Mutating an antibody Fv against a Microvirga DUF6894 protein

The target is a DUF6894 domain-containing protein from Microvirga.

Target sequence: MPRYFFDTYDGERFFPDEEGQELEDTEAAKREAERALSDMARDGLPDGDQRSFIVSVRAEAGQVVLRAALSLVVEYPSRAQD

Starting Fv, numbered sequentially along each chain (H: is heavy, L: is light, and target residues have no prefix): VH: QVQLKQSDAELVKPGASVKISCKASGYDIIWAIIHWVKQKPEQGLDWIGYIMFFGGTTKYNEKFKDKVTLTADKSSSTASMHLNSLTSEDSAVYFCKRELDNEYYWGQGTTLTVSS VL: DILMTQSHKFMSTSVGDRVSITCKASQDIYHYLAWYQQKPGRSPKVLIYSYFNRHTGVPDRFTGSGSGTDFTLTISNVQSEDLTDYFCQQHSKLPITFGVGTKLELK

Computed backbone of the complex, before any changes:
């Protein structure tokens, strides 16, 4: 089975995946990337009014085959300026 | 492959505001983290903060949070830094730096001179 | 803030020599260290990230080592184009901080 590497950005640090994970295909890798984003969000939120998480999926040859991101944005439309 | 082109040098008076821009080419900037760094002669480098295009997330060094506002425009692939209430202490070279997938590319720098 | 200390502001060497530039953090930064080269009037260029990984296109003569608080950039077989400034950067904890640099000069 192909091996995929899941490099993550949690809004402050880049975490390269050195181990990787054997998965059936790129669709399986996409689902795993989505799970990683959900886990990062669960662990990292709440954290203010803006937070973003990114996963880059690399194949064994080193080529990025997909990217996924999850963002939280909070707006206060009625907040007075003074 | 990846280029970061910063706006031209600025000569401004104390009390004014300025916007320094950083335009990316060669890739989709939405996935990148754009850091801003100040370099004064003989004083080394100070990290100002970063912005992520996706979601607009920003983080600021506490010493710059009242001086600097970071913005990003996905449609033009441009990150911008607004500096307010300029003083001579703001005279420096300002760099943008792109971080994506272990790739670290710097813009050419923008020289800001604040003089009476 | 984490203080990054480079003990030597200047180091003298000759082409073909081996030189080691050190960087010490005021607290454990684990592996969150990068090394940069900067030529006068130019922007920094990353050489090493995650303390030992060479960035794309960086010659093999540049190697990074160390751990925790003590890190070393080693340049083997020094070339004339290597006679410039080098500094470290930590990103273990915000704010990101930099060493003041070490200038490598011809002996």
């Amino acid at each position: 089975m192909p091996r995929y590497f899941f490099d993550t950005y949690d809004g402050e640090r880049f975490f390269p995946d050195e181990e990787g994970q054997e998965l059936e295909d790129t669709e399986a890798a996409k689902r795993e990337a989505e799970r990683a984003l959900s886990d990062m969000a669960r662990d990292g939120l709440p954290d203010g009014d803006q937070r973003s998480f990114i996963v880059s999926v690399r194949a064994e040859a080193g080529q990025v085959v997909l990217r996924a991101a999850l963002s939280l944005v909070v707006e206060y439309p009625s907040r007075a300026q003074d | 492959q990846v280029q970061l082109k910063q706006s031209d040098a600025e000569l401004v008076k104390p009390g004014a505001s300025v916007k320094i821009s950083c335009k990316a080419s060669g890739y989709d900037i939405i996935w990148a983290i754009i850091h801003w760094v100040k370099q004064k002669p003989e004083q080394g480098l100070d990290w100002i903060g970063y912005i992520m295009f996706f979601g607009g997330t920003t983080k600021y060094n506490e010493k710059f949070k009242d001086k600097v506002t970071l913005t990003a425009d996905k449609s033009s692939s441009t990150a911008s830094m607004h500096l307010n209430s300029l003083t001579s202490e703001d005279s420096a070279v300002y760099f943008c730096k792109r971080e994506l997938d272990n790739e670290y590319y710097w813009g050419q720098g923008t020289t800001l001179t604040v003089s009476s | 803030d984490i203080l990054m200390t480079q003990s030597h502001k200047f180091m003298s060497t000759s082409v073909g020599d081996r030189v080691s530039i050190t960087c010490k953090a005021s607290q454990d930064i684990y592996h969150y260290l990068a090394w940069y080269q900067q030529k006068p009037g130019r922007s920094p260029k990353v050489l090493i990230y995650s303390y030992f990984n060479r960035h794309t296109g960086v010659p093999d003569r540049f190697t990074g080592s160390g751990s925790g608080t003590d890190f070393t950039l080693t340049i083997s077989n020094v070339q004339s184009e290597d006679l410039t400034d080098y500094f470290c950067q930590q990103h273990s904890k915000l704010p990101i901080t930099f060493g003041v640099g070490t200038k490598l000069e011809l002996k």

All the structures and binding effects described here are computed, and none has been measured.

Trial 1 combines Y to V at position H:50 and F to Y at position H:54, both in CDR-H2, with E to R at position H:99 in CDR-H3. Predicted affinity is far lower than for the reference, meaning the best design so far, here the starting Fv. In the reference, H:Y50 hydrogen bonds to the G11 backbone, H:F54 rests against A69 and S71, and H:E99 only grazes F14. The variant cannot be placed reliably on the target. Valine cannot make the bond to G11, which may matter, but any of the three mutations could be responsible.

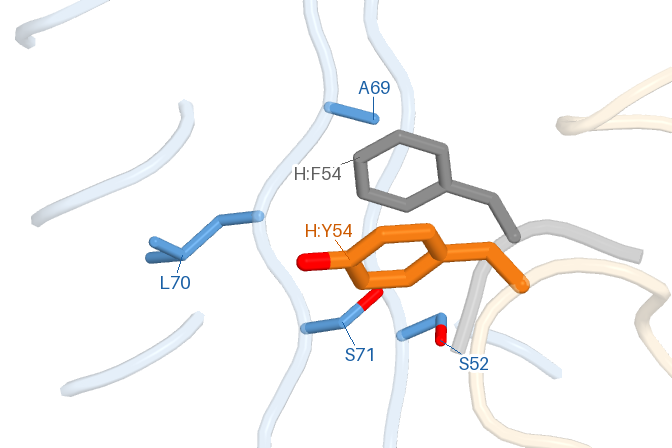
F to Y at position H:54, laid onto the earlier pose near S52, A69, L70 and S71, with the old side chain gray, the new one orange and target residues blue. These views use one predicted model apiece and draw its polar contacts as dashes; some don't hold up in repeat predictions, and the text doesn't count them.

Trial 2 is N to H at position H:102 in CDR-H3. Predicted affinity is about the same. Histidine keeps the asparagine's packing against F14 and adds a hydrogen bond to D7, while L:H91 also meets F14. The extra contacts bring no evident benefit, so asparagine stays.

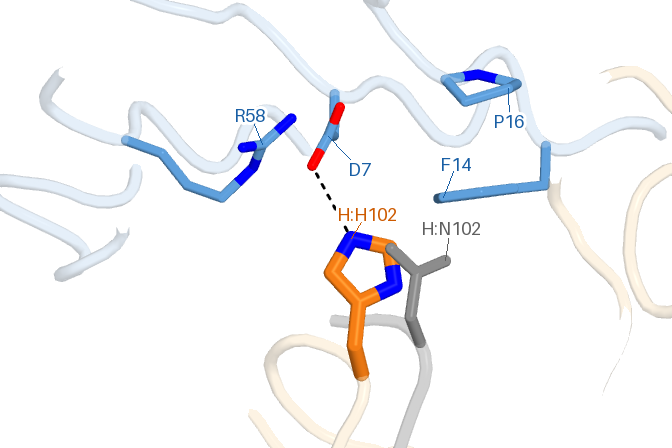
N to H at position H:102, with D7, F14, P16 and R58.

Trial 3 changes W to T at position H:31 in CDR-H1. The variant is less likely to bind, by the model. Tryptophan lies across the strand residues I54, R67, A68 and A69, and with threonine no dependable pose emerges. Alanines leave room for a broad ring, and a short side chain probably cannot cover that surface.

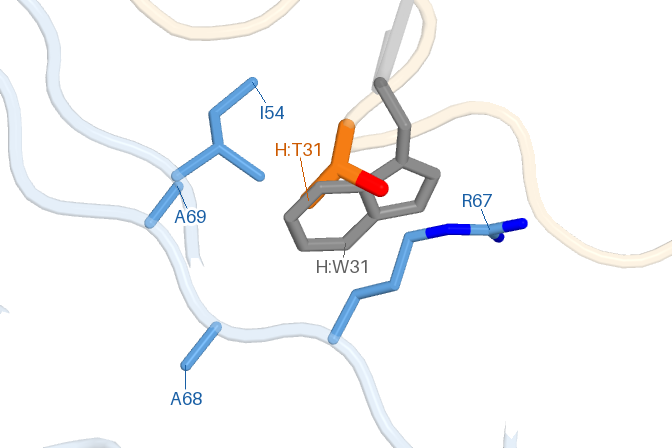
W to T at position H:31, with I54, R67, A68 and A69.

Trial 4 pairs L to E at position H:100 in CDR-H3 with S to Y at position L:92 in CDR-L3. The pair comes out level in the prediction. The leucine only brushes Y9 and R67, and glutamate finds no lasting partner, despite the nearby arginine. At L:92, serine's backbone hydrogen bond to R13 gives way to one from the tyrosine side chain. New packing on I54, P16 and E18 appears elsewhere, but neither mutation is kept.

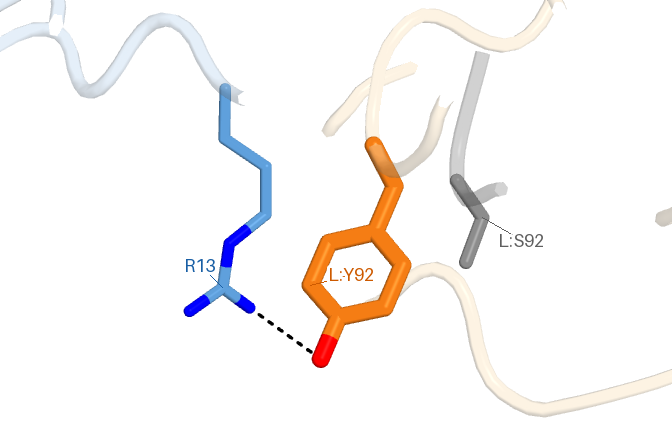
S to Y at position L:92, with R13.

Trial 5 is Y to F at position L:32 in CDR-L1. By the model, binding is about as likely as before. The pose shifts, and the ring moves from R13 and F15 to F14 and P16. L:Y30 picks up P16 and E18, while H:W31 loses R67, H:Y50 loses its bond to G11 and H:N102 leaves F14. These gains and losses may cancel, and the reference stands.

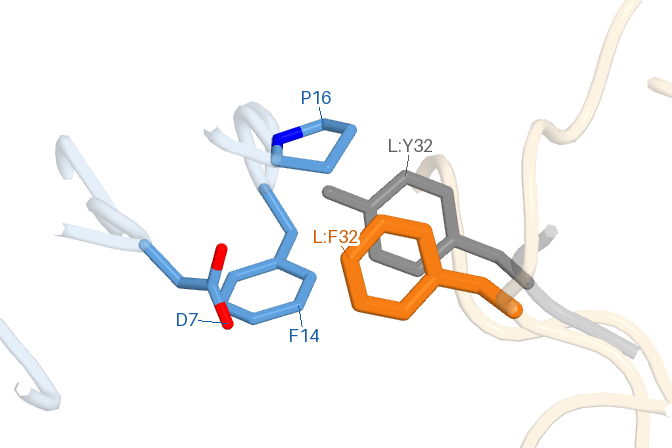
Y to F at position L:32, with the old binder laid onto the new pose near D7, F14 and P16.

Trial 6 changes T to V at position H:57 in CDR-H2. The prediction hardly moves. Threonine hydrogen bonds to S52, whereas valine, similar in shape but lacking the hydroxyl, packs against Q50, R51 and S52. The H:T58 backbone also gains a bond to Q50. This looks like an even trade, and threonine remains.

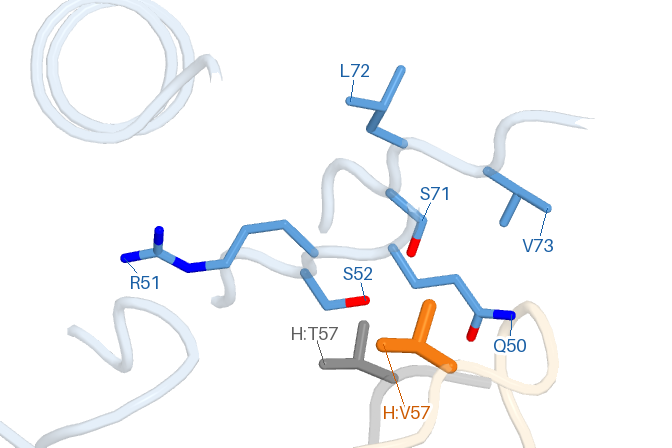
T to V at position H:57, with Q50, R51, S52, S71, L72 and V73.

Trial 7 is M to N at position H:52, also in CDR-H2. It comes out behind in the prediction. Methionine sits against S52 and I54, while the asparagine variant has no trustworthy pose. A shorter, polar side chain is presumably a poor partner for the hydrophobic I54.

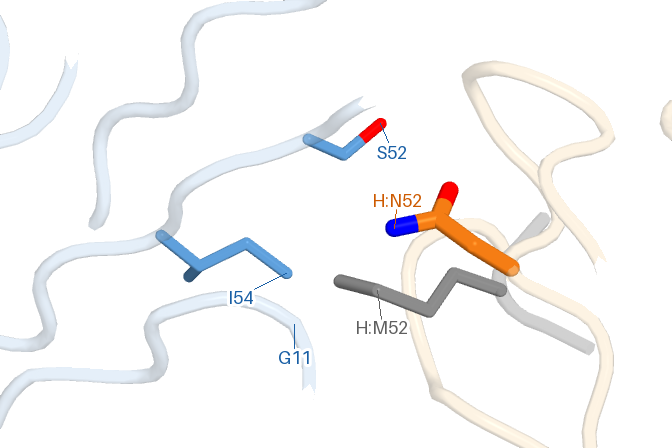
M to N at position H:52, laid onto the earlier pose near G11, S52 and I54.

Trial 8 changes S to N at position L:92. Predicted affinity is higher, and this becomes the reference. Asparagine keeps the backbone hydrogen bond to R13 and adds another through its side chain. In the heavy chain, H:T57 now packs on Q50 and the H:T58 backbone bonds to it. Holding R13 both ways with a neutral residue may be the advantage, since the tyrosine in trial 4 makes only the side-chain bond.

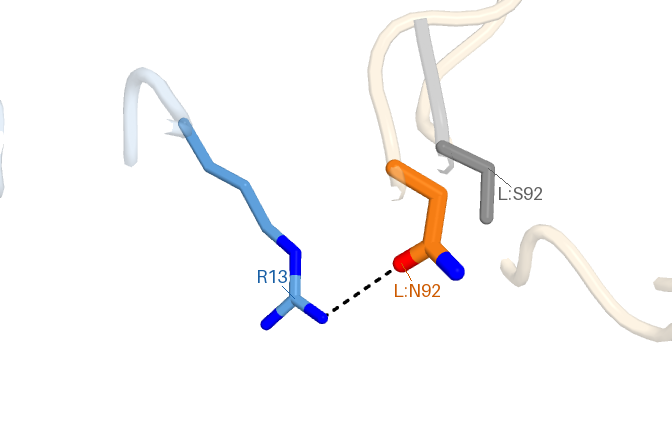
S to N at position L:92, with R13.

Trial 9 brings together K to N at position H:59 in CDR-H2, Y to F at position L:32, and S to D at position L:50 in CDR-L2. The model makes this variant much less likely to bind. In the reference, H:K59 forms a salt bridge with D47, L:Y32 lies against R13 and F15, and L:S50 is at the fringe of P16. The variant's placement is too uncertain to read contacts from. Since the L:32 mutation alone is tolerated in trial 5, suspicion falls on the lost positive charge or the added aspartate, which is near a loop carrying the acidic E18.

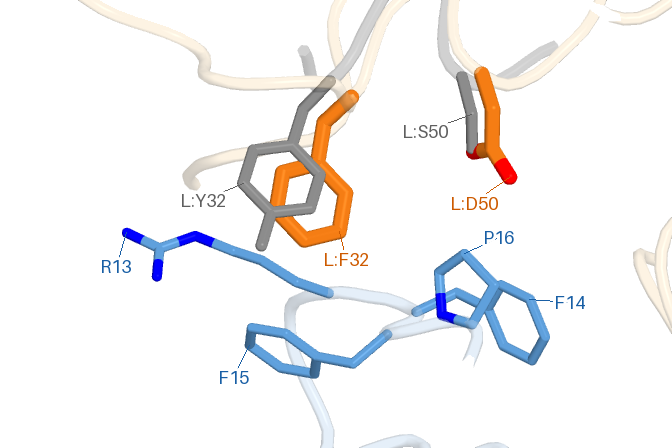
Y to F at position L:32 and S to D at position L:50, laid onto the earlier pose near R13, F14, F15 and P16.

Trial 10 combines K to R at position H:59 with N to K at position L:53 in CDR-L2. The pair comes out ahead in the prediction, and both are carried forward. Where asparagine scarcely reaches E18, the longer, positive lysine forms a salt bridge. At H:59, arginine gives up the bridge to D47 in this pose and sits near the like-charged R51. H:M52 also gains contact with Y9. The E18 bridge is the more plausible source of the gain, though neither mutation is tested alone.

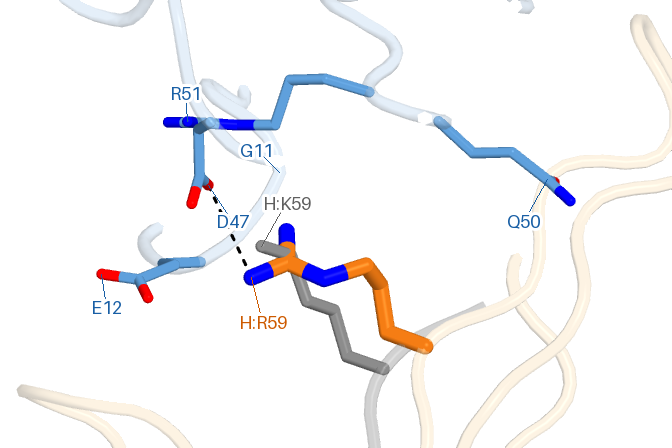
K to R at position H:59, with G11, E12, D47, Q50 and R51.

Trial 11 makes three mutations: I to L at position H:33 in CDR-H1, Y to N at position H:50, and L to I at position H:100. Predicted affinity drops sharply. The two hydrophobic swaps preserve their packing, on Y9 and R67 respectively, but H:N50 loses the G11 hydrogen bond and only skims Y9. The L:K53 bridge to E18 and the L:Y32 contact with R13 also disappear. Together with trial 1, this suggests that H:50 needs tyrosine's reach, although both trials include other mutations.

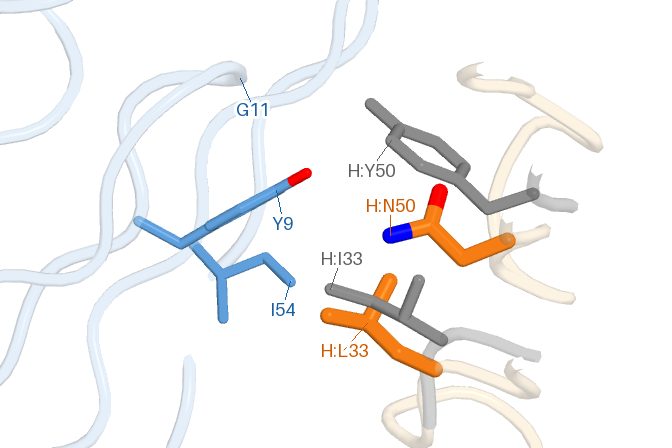
Y to N at position H:50 and I to L at position H:33, with Y9, G11 and I54.

Trial 12 pairs L to E at position H:100 with N to E at position L:92. This variant falls far behind in the prediction. L:E92 keeps the backbone bond to R13 and turns the side-chain bond into a salt bridge. However, H:E100 abandons the leucine's packing on R67 without finding a partner, and H:N102 loses F14. The same H:100 mutation is tolerated in trial 4, so the contacts do not fully explain the drop. Adding two negative charges against an already acidic target may contribute.

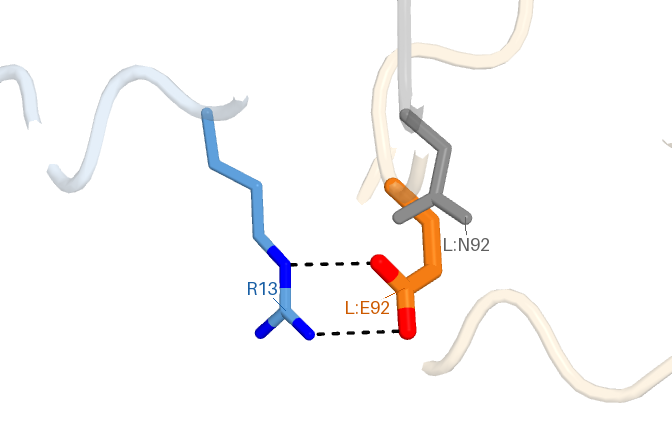
N to E at position L:92, with R13.

Trial 13 is M to F at position H:52. The variant is more likely to bind, by the model, and takes over as the reference. Phenylalanine retains S52 and I54 and trades Y9 for A69, while H:T58 gains a side-chain hydrogen bond to Q50. With asparagine behind methionine and phenylalanine ahead of it, this patch of strand appears to reward a large hydrophobic side chain.

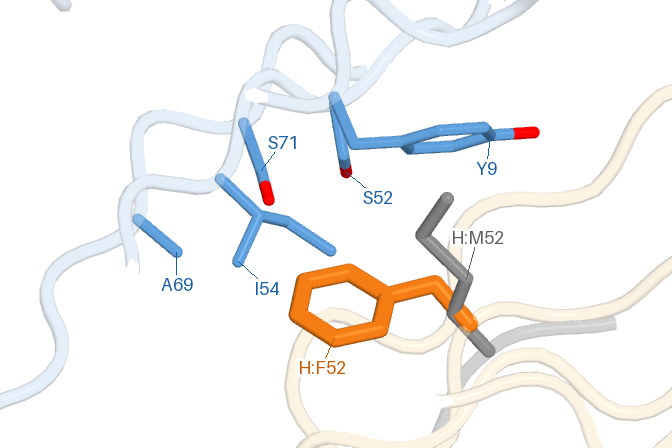
M to F at position H:52, with Y9, S52, I54, A69 and S71.

Trial 14 returns to Y to F at position L:32 on this reference. Predicted affinity is essentially unchanged. Here tyrosine packs on R13 and hydrogen bonds to the F14 backbone. Phenylalanine cannot make that bond and packs on R13 and F15, while L:N92 loses its backbone bond to R13. The hydroxyl seems dispensable, but the mutation is not adopted.

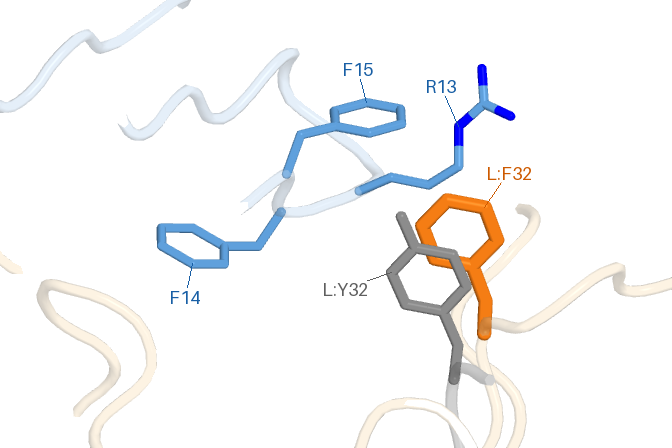
Y to F at position L:32, with R13, F14 and F15.

Trial 15 combines G to S at position H:55 in CDR-H2, N to D at position H:102, and Y to F at position L:32. Predicted affinity rises, and all three enter the reference. Glycine makes only glancing contact with S71, whereas serine's hydroxyl bonds to both S52 and S71. H:D102 packs on F14 as asparagine does, and H:D101 and H:W31 gain contact with F14 and I54 respectively. The light chain changes as in trial 14, where the prediction holds steady. That makes the serine the likeliest contributor, though the aspartate cannot be excluded.

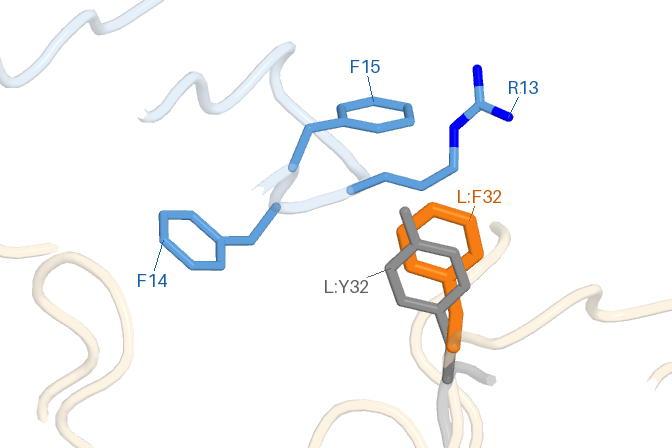
Y to F at position L:32, with R13, F14 and F15.

Trial 16 revisits T to V at position H:57. The variant ties with the reference in the prediction. Valine keeps the packing on Q50 and exchanges the S52 hydrogen bond for contact with R51. Either side chain seems to serve, as in trial 6, and threonine is retained.

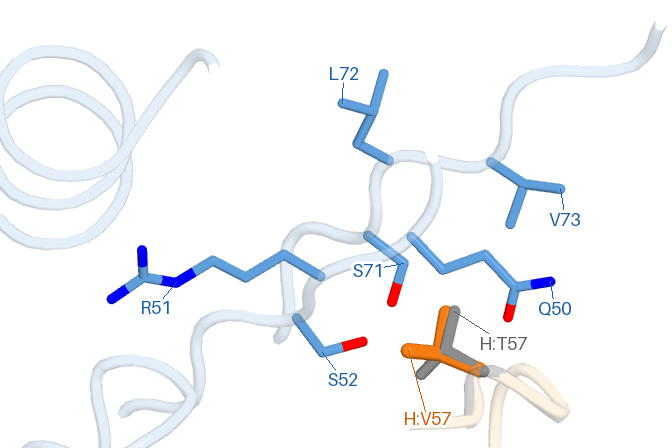
T to V at position H:57, with Q50, R51, S52, S71, L72 and V73.

Trial 17 changes H to N at position L:31 in CDR-L1. The model sees no real difference in binding. Neither residue holds a persistent contact with the target, which probably explains the indifference, although L:Y51 does gain packing on P16. The reference stays as it is.

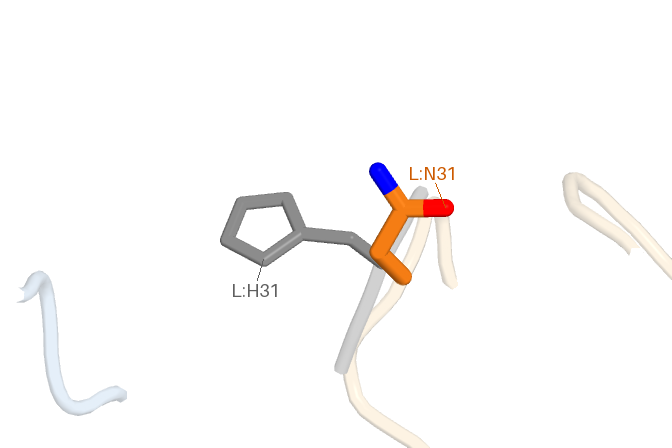
H to N at position L:31, with no target residue close enough to be drawn.

Trial 18 is D to R at position H:101 in CDR-H3. Predicted affinity is lower. Aspartate packs on F14, hydrogen bonds to S56 and forms a salt bridge with R67. Arginine keeps F14 and finds a bridge to D7, but it loses S56 and R67 and presses against the positive R58. H:L100 also lets go of R67, and H:D102 of F14. A site flanked by arginines apparently suits a short acidic residue better.

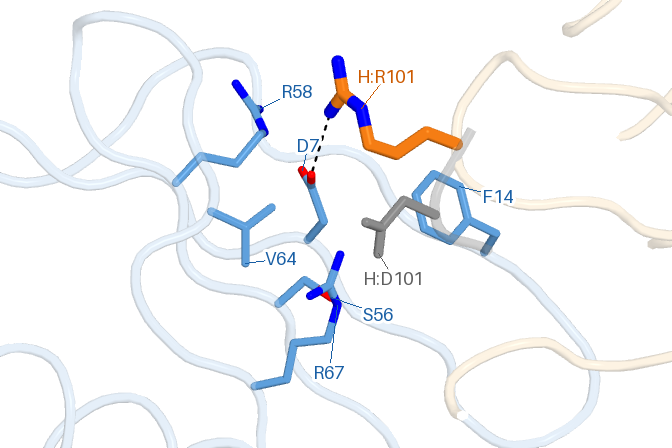
D to R at position H:101, with D7, F14, S56, R58, V64 and R67.

The best design overall is the one from trial 15, which comes out far ahead of the start in the prediction and has a confidently modelled interface. Its new residues are H:F52, H:S55, H:R59, H:D102, L:F32, L:K53 and L:N92.

Final Fv: VH: QVQLKQSDAELVKPGASVKISCKASGYDIIWAIIHWVKQKPEQGLDWIGYIFFFSGTTRYNEKFKDKVTLTADKSSSTASMHLNSLTSEDSAVYFCKRELDDEYYWGQGTTLTVSS VL: DILMTQSHKFMSTSVGDRVSITCKASQDIYHFLAWYQQKPGRSPKVLIYSYFKRHTGVPDRFTGSGSGTDFTLTISNVQSEDLTDYFCQQHNKLPITFGVGTKLELK

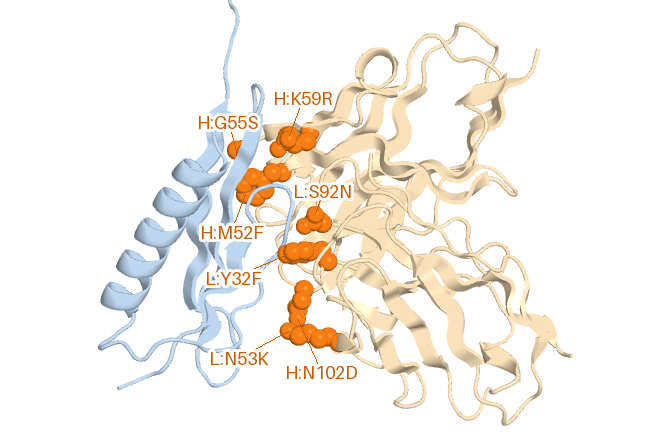
The whole final complex, with the target pale blue, the binder pale orange and side chains that differ from the start as orange spheres.

On this target, the predictions favor large hydrophobic side chains over the strands: H:W31 across I54 and R67 to A69, H:F52 on S52, I54 and A69, and H:I33 on Y9 and I54. Around them they favor hydroxyls, with H:Y50 reaching the G11 backbone and, less certainly, H:S55 linking S52 and S71. The loop from E12 to F15 takes packing from L:L94 and an aromatic ring at L:32, either tyrosine or phenylalanine. Neutral asparagine fares best at L:92, although its bonds to R13 are not evident in the final model.

The favored charges match their local partners. H:D101 pairs with R67, L:K53 with E18, and H:R59 with D47, a bridge present in the final model despite the nearby R51. There is some freedom at H:57, H:102 and L:31.

The predictions argue most directly against a small polar residue at H:31 or H:52 and against arginine at H:101. On weaker evidence from combined mutations, they also discourage shortening H:Y50, removing the positive charge at H:59, and adding acids at L:50 or at H:100 and L:92 together. A new salt bridge alone is no assurance of higher predicted affinity, especially when existing contacts are lost along the way.